# Mutating a nanobody against a Saprospirales nucleotidyltransferase domain

The target is a nucleotidyltransferase domain-containing protein from Saprospirales: MEKSIHNDPLIKKLGEYFDNQPIVKVYLFGSFAKHKQREDSDIDLYVEFDPNVPIGLEYVKIYLDLKELTGREVDLVTEKSISKYIKSRVEKEKILIYERKAA

The starting binder is a nanobody: EVQLVESGGGLVQPGGSLRLSCAASGFTSSPPIMAWFRQAPGKEREFVAESWRGDSPSYGASVVGRFTMSRDDSKNTVYLQMNSLRAEDTAVYYCAAIELRGGRVAGYYWGQGTLVTVSS

Co-folded model of the target and the binder:
Amino acid sequence: MEKSIHNDPLIKKLGEYFDNQPIVKVYLFGSFAKHKQREDSDIDLYVEFDPNVPIGLEYVKIYLDLKELTGREVDLVTEKSISKYIKSRVEKEKILIYERKAA
Amino acid sequence: EVQLVESGGGLVQPGGSLRLSCAASGFTSSPPIMAWFRQAPGKEREFVAESWRGDSPSYGASVVGRFTMSRDDSKNTVYLQMNSLRAEDTAVYYCAAIELRGGRVAGYYWGQGTLVTVSS
């Protein structure tokens, strides 16, 4: 099940993008994580940023880049921005799609 | 209409201090991310400080230990206390705000800037 998502050309393209960003881990959740996505489904991402890098402008840049790369609306959520009302659901649903290799 | 208005810039000697303010208006609620940036002549805009709602501020390496950011969400105002100023701190300082709705950027705003000159 999860192996098929990792082979998705979009997920591989996103991984290449994340390698150049101050991002440590990315998880997919929502309809994509449950294999219920439609052509117009939003992509829901939970992102862990490098804790040693201030993210300010980079947050906006990454958000806009992901919309362009995916051609979809993107929900880009972090520990600091996640709503308490969805947090437990995200923890249950999330699927790791990117992790930075150790130096 | 969203407005960010910086104030408090001026001329100061090396080793001196200044306090900048940024008054935000036109938001329905406090933006989750408020930040300070600066731009020196001929250089790209540099990150100075950011504050996520509910968290301690983060600072750029060049200012950590000398600058302190604070937020007053009841007044929609952020402050930047700049101590131990150096010539390389000379720049136009900009306030920025990022509005989020869920995981989406709902808005991204800059102030007009306030000039800080550090010179003997």

The site spans a target helix bearing Gly56, Leu57, Tyr59, Val60 and Tyr63, a strand bearing Asp75 and Leu76, and loops that supply Asp42, Pro54, Glu73 and Lys80. The nanobody meets it through CDR2, CDR3 and several framework residues. Numbering is sequential along each chain, not an antibody scheme.

All structures and binding outcomes here are computed predictions, not measurements. Each trial mutates the working design, the best so far, and is compared with it.

## G103S + R104L

With G103S + R104L, predicted binding comes out far weaker than for the starting design, with no reliable pose. In CDR3, Gly103 hydrogen-bonds backbone to backbone with target Leu76, and Arg104 forms salt bridges with target Asp42, Glu73 and Asp75. Leucine cannot pair with these acids, though serine may also contribute.

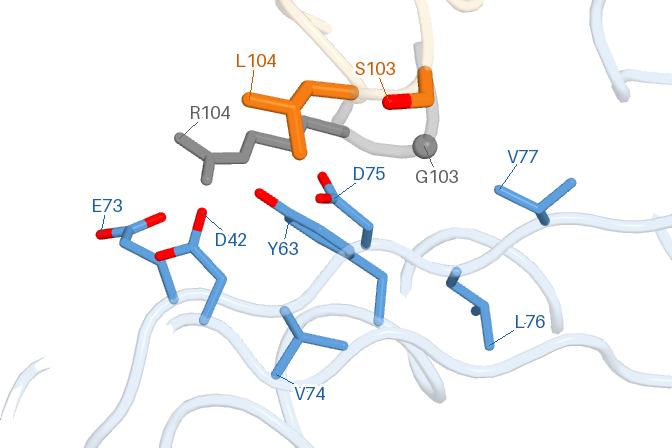
G103S + R104L overlaid on the earlier pose near target Asp42, Glu73, Asp75 and Leu76, with old side chains gray, new ones orange and target residues blue. The close-ups each come from a single predicted structure, whose polar contacts are dashed; the text counts only contacts that most of the models share.

## D55G + Y108V

D55G + Y108V leaves the nanobody a stronger predicted binder and becomes the working design. CDR2 position 55 gives up its salt bridge with target Lys80, while Val108 in CDR3 packs against target Val60 as tyrosine did. Binder Ile98 also gains contact with target Gly56. The salt bridge appears dispensable, but neither mutation can be credited alone.

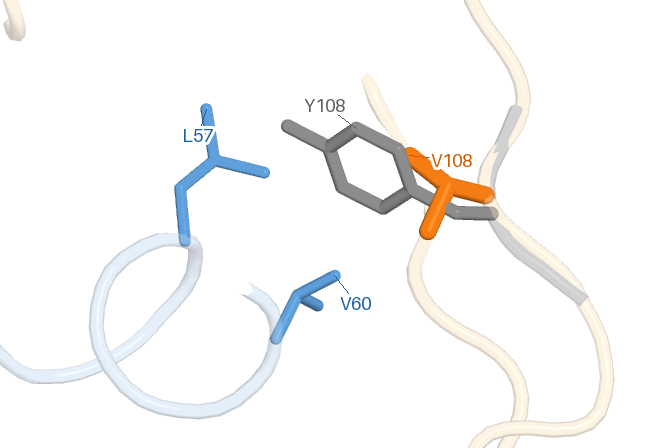
Y108V beside target Leu57 and Val60.

## I98V + V105I

With I98V + V105I introduced, predicted affinity falls sharply and no dependable pose remains. Both CDR3 residues lie against the target helix, Ile98 on Gly56, Leu57 and Val60, and Val105 on Tyr59, Val60 and Tyr63. Each changes by just one carbon, suggesting a close fit at one or both positions.

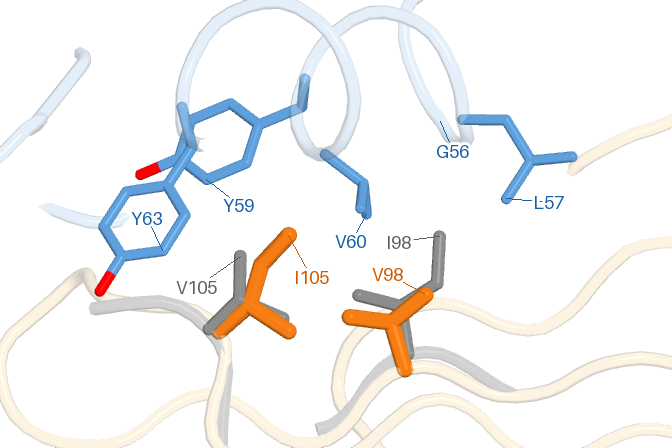
I98V + V105I overlaid on the earlier pose near target Leu57, Val60 and Tyr63.

## R104P + V105Y

With R104P + V105Y, modelled binding is far weaker and the pose is unresolved. Proline removes the binder's charge facing the target acids and constrains the loop, while tyrosine may crowd the helix where valine fits.

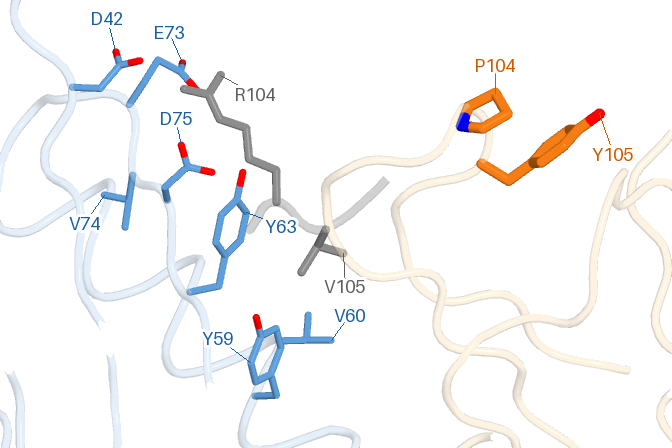
R104P + V105Y overlaid on the earlier pose near target Tyr63, Glu73 and Asp75.

## S58M + R104K

S58M + R104K yields a stronger predicted binder, and both mutations are carried forward. Ser58 in CDR2 has no stable contact, whereas methionine reaches target Asn52, Val53 and Pro54. Lys104 loses the salt bridge to target Glu73, keeps those to Asp42 and Asp75, and hydrogen-bonds to the Val74 backbone. Binder Trp52 also picks up target Thr78. Added packing with the charge preserved may explain the gain.

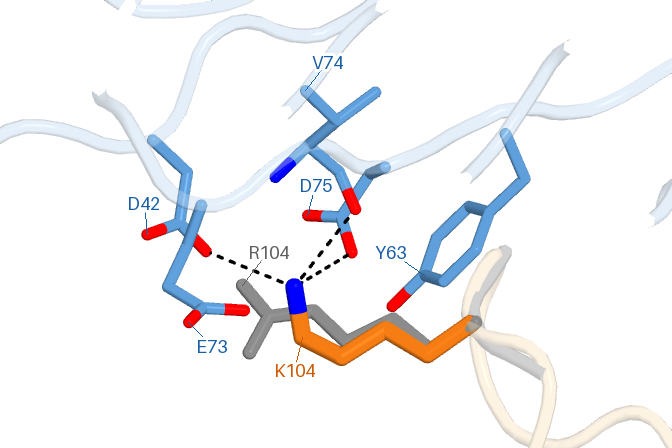
R104K among target Asp42, Glu73, Val74 and Asp75.

## I98Q + K104R

With I98Q + K104R introduced, computed affinity drops steeply, leaving no credible pose. Arginine served at 104 in earlier designs, so suspicion falls on Gln98, which brings a polar amide to the target's nonpolar Leu57 and Val60.

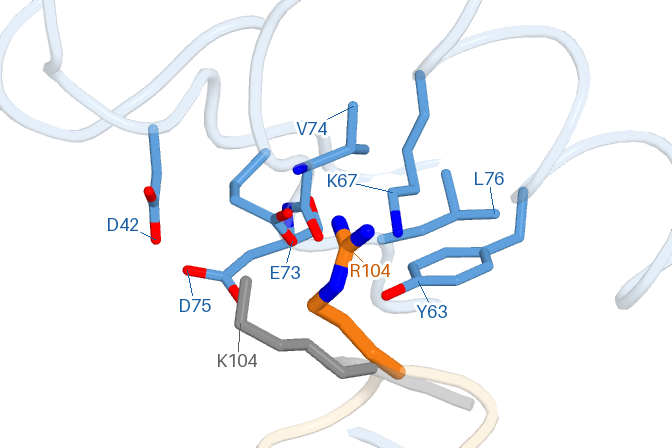
K104R overlaid on the earlier pose near target Asp42, Glu73 and Asp75.

## E50L + V108E

With E50L + V108E, predicted binding is far weaker than for the working design, and the placement is uncertain. Glu50 in CDR2 hydrogen-bonds to the backbone of target Ile55 and Gly56, which leucine's side chain cannot do. Glu108 meanwhile puts a charge beside target Val60. Either could be costly.

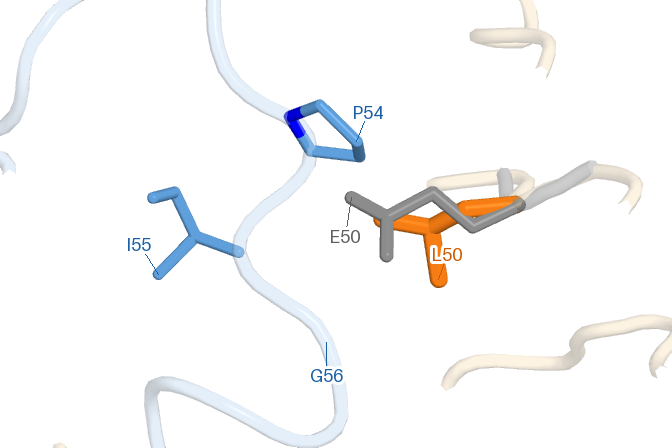
E50L overlaid on the earlier pose near target Pro54, Ile55 and Gly56.

## G103I + V105D

G103I + V105D leaves a much weaker predicted binder with no settled pose. Aspartate would bury a charge where binder Val105 meets the hydrophobic helix face. Branched Ile103 might also disturb the backbone pairing with target Leu76.

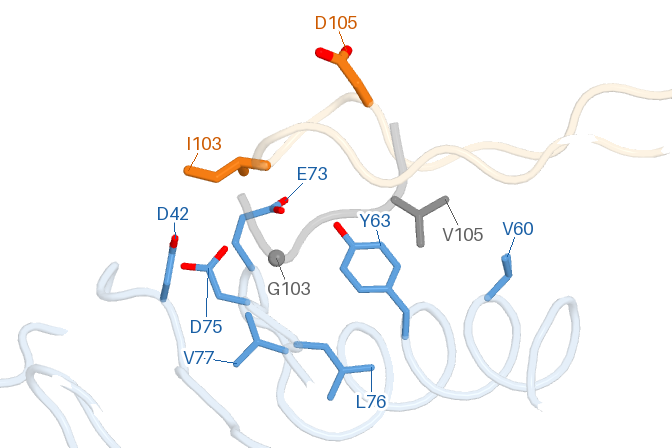
G103I + V105D overlaid on the earlier pose near target Val60, Tyr63 and Leu76.

## M58I + V105L

With M58I + V105L introduced, predicted affinity falls sharply. Of methionine's three target partners, Ile58 keeps only Pro54. Leu105 retains target Val60 and Tyr63, adding a backbone hydrogen bond to the latter, but both it and binder Trp52 lose their packing on target Tyr59. New contacts with target Ile55 and a hydrogen bond from binder Gly103 to Tyr59 apparently do not compensate.

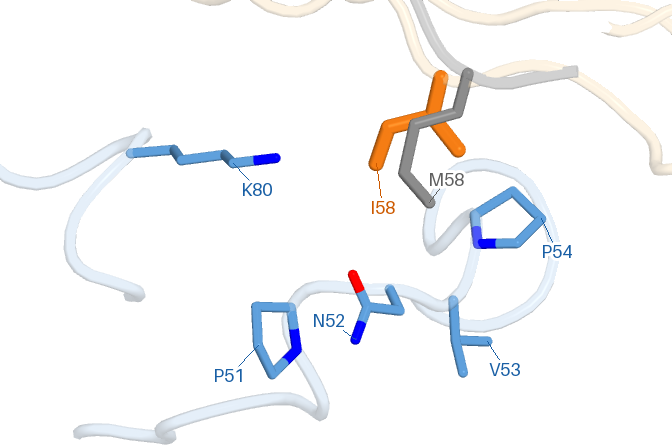
M58I beside target Asn52, Val53 and Pro54.

## G103K

With G103K, modelled binding comes out far weaker, without a trustworthy pose. Glycine pairs with target Leu76 through its backbone alone, and lysine adds a charge that may be poorly accommodated near target Leu76 and Val77.

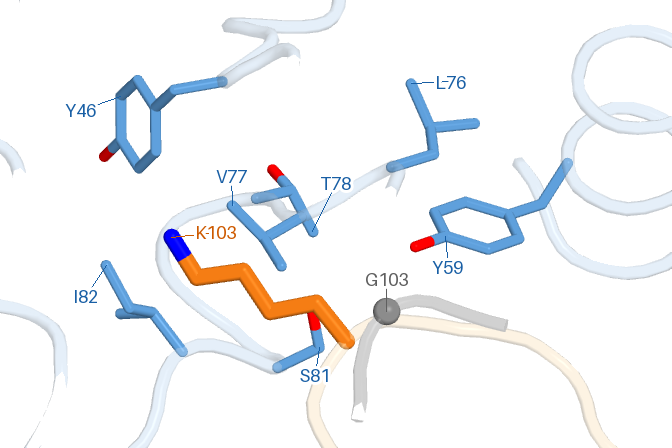
G103K overlaid on the earlier pose near target Leu76, Val77 and Ile82.

## G103D

G103D makes the nanobody a far weaker predicted binder, again lacking a defined pose. Since both charges fare badly at 103, the cost may lie in stripping water from a charged group beside the target strand.

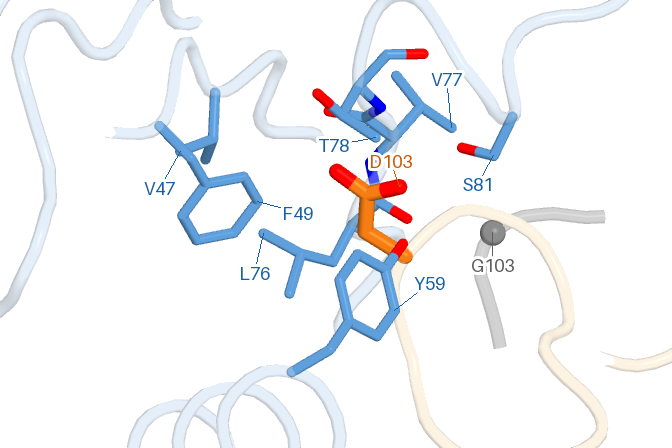
G103D overlaid on the earlier pose near target Tyr59, Leu76 and Val77.

## M58S + I98V

With M58S + I98V introduced, expected affinity drops heavily and the pose becomes doubtful. Serine is probably too short to reach target Asn52, Val53 and Pro54, yet earlier designs tolerated it. This points tentatively to Val98 covering too little of the target helix.

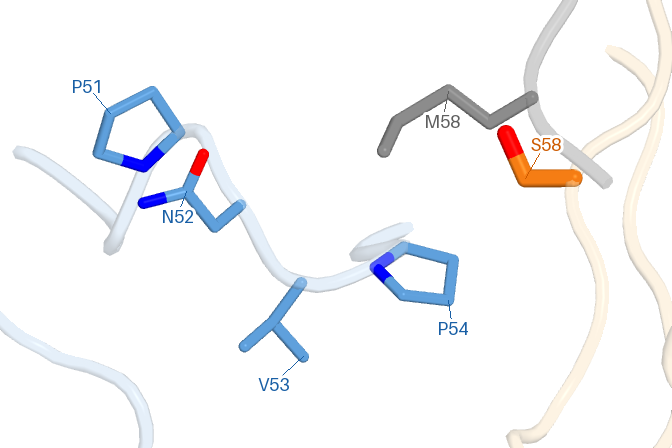
M58S beside target Asn52, Val53 and Pro54.

## V105T + V108A

With V105T + V108A, predicted binding is far weaker and no convincing pose emerges. Both binder valines touch target Val60. Threonine swaps a methyl for a hydroxyl and alanine is shorter, so both plausibly erode the hydrophobic contact.

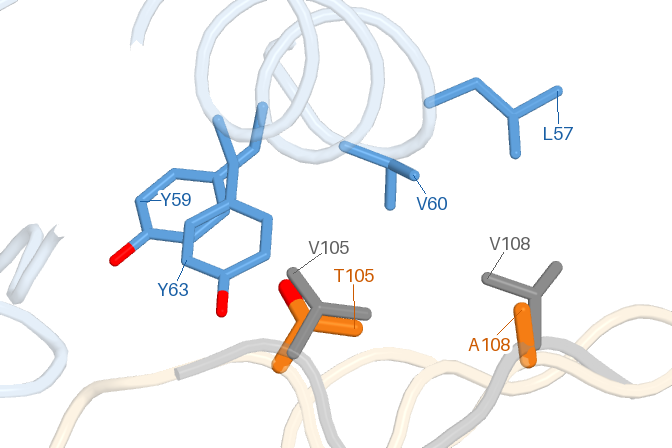
V105T + V108A overlaid on the earlier pose near target Tyr59, Val60 and Tyr63.

## G102L

G102L leaves the nanobody a weaker predicted binder. Gly102 in CDR3 has no lasting target contact, and leucine only grazes target Asp75. The contacts do not explain the loss, though the loop may benefit from glycine's flexibility.

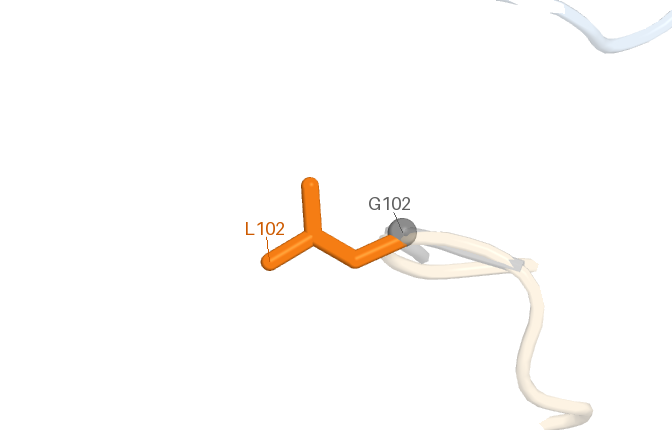
G102L, with no target residue near enough to be drawn.

## I98N + V105P

With I98N + V105P introduced, computed affinity falls steeply and the pose is unreliable. Asparagine makes position 98 polar, and proline restricts the backbone at 105, probably disrupting CDR3's packing around target Val60.

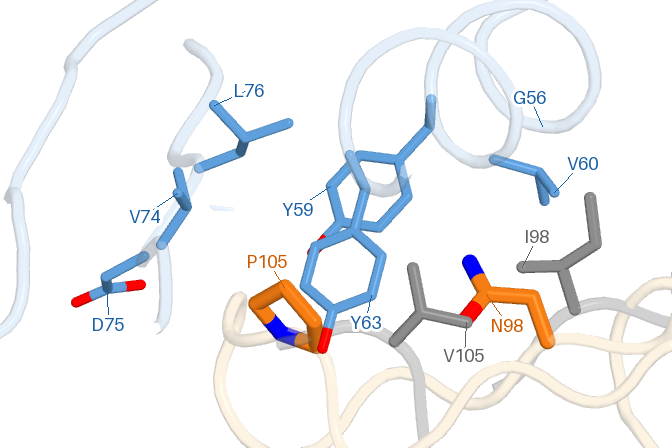
I98N + V105P beside target Gly56, Tyr59, Val60 and Tyr63.

## W52Y + K104Y

With W52Y + K104Y, predicted binding comes out far weaker, with no clear placement. Trp52 in CDR2 rests on target Tyr59, Thr78 and Lys80, and tyrosine offers a smaller ring. Tyr104 cannot form the salt bridges to target Asp42 and Asp75. The two effects cannot be separated.

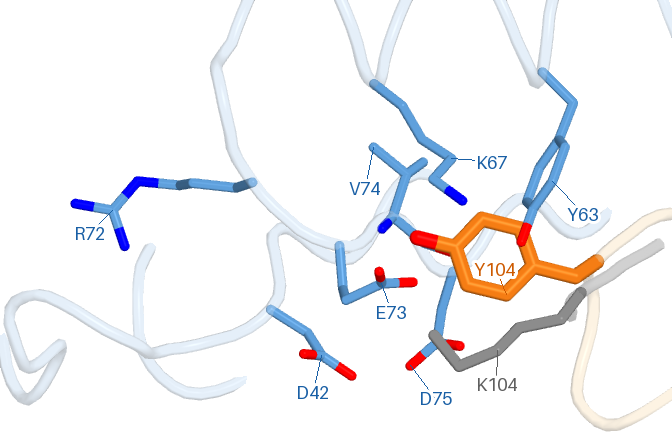
K104Y overlaid on the earlier pose near target Asp42, Glu73 and Asp75.

## W52Q

W52Q leaves a much weaker predicted binder without a dependable pose. This single mutation isolates binder Trp52, suggesting that its broad ring is needed against target Tyr59 and Lys80.

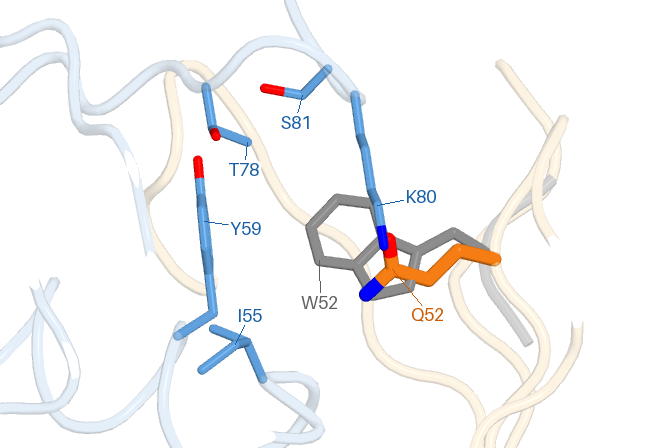
W52Q overlaid on the earlier pose near target Tyr59, Thr78 and Lys80.

## G103Y

With G103Y introduced, predicted affinity rises, and the variant becomes the working design. Tyr103 keeps the backbone bond to target Leu76, packs against Asp75, Val77, Ser81, Ile82 and Ile86, and hydrogen-bonds to the Ser83 backbone. Binder Trp52 loses target Thr78, and Lys104 trades its hydrogen bond to target Val74 for packing. An uncharged ring with a polar tip seems to suit this largely nonpolar patch as lysine and aspartate do not.

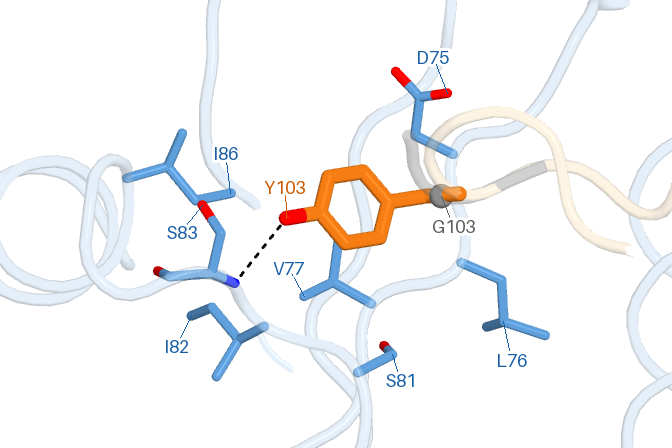
G103Y among target Leu76, Val77, Ile82, Ser83 and Ile86.

## E50L + R53D

With E50L + R53D, modelled binding is far weaker and the nanobody sits differently. Leu50 now lies against target Leu57, Val60 and Lys61 instead of bonding to the Ile55 and Gly56 backbone. CDR2's Arg53 only brushes target Lys80, and aspartate makes no stable contact, so losing Glu50 is the likelier cause.

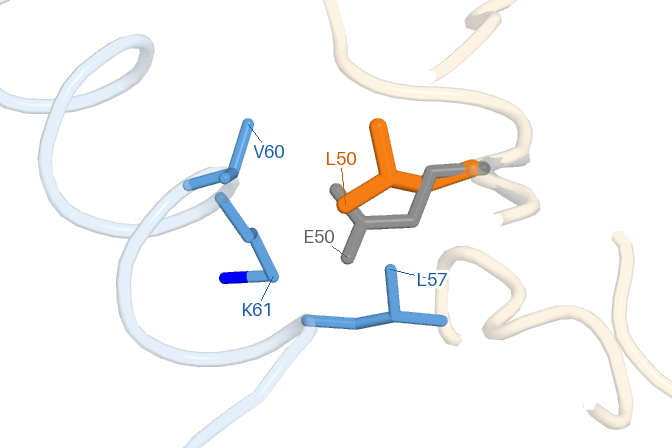
E50L beside target Leu57, Val60 and Lys61, with the old binder overlaid on the new pose.

## The resulting design

The best design carries D55G + S58M + G103Y + R104K + Y108V: EVQLVESGGGLVQPGGSLRLSCAASGFTSSPPIMAWFRQAPGKEREFVAESWRGGSPMYGASVVGRFTMSRDDSKNTVYLQMNSLRAEDTAVYYCAAIELRGYKVAGVYWGQGTLVTVSS

It is predicted to bind far more strongly than the starting nanobody, with a confidently modelled interface.

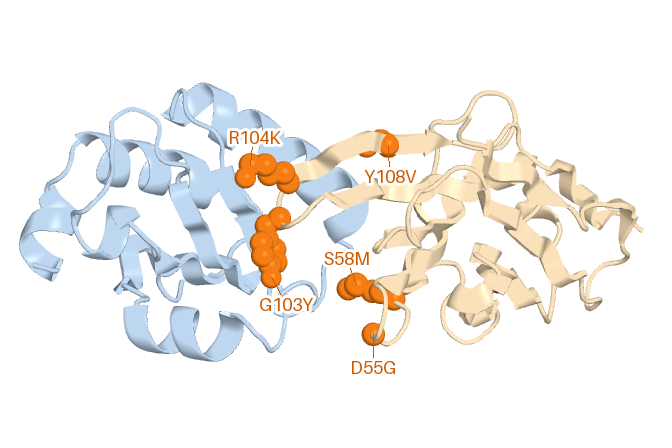
The final complex, with the target pale blue, the binder pale orange and the mutated side chains as orange spheres.

## What the target wants from a binder

The predictions favor closely fitted hydrophobic side chains against the target helix: Ile98, Val105 and Val108 around Val60, Trp52 and Leu100 on Tyr59, and framework Phe37 and Trp110 on Leu57. They also favor binder Glu50 bonding to the target backbone at Ile55 and Gly56, Met58 along the Asn52 to Pro54 loop, and a positive residue at 104 facing Asp42 and Asp75. At binder position 103, they favor a tyrosine that extends the interface toward target Ile82 and Ile86 while preserving the backbone pairing.

They disfavor charge at 103, leucine at 102 and glutamine at 52, each tested alone. Evidence from paired mutations also argues against removing Glu50, neutralizing 104, or changing the size or polarity of 98 and 105, even conservatively.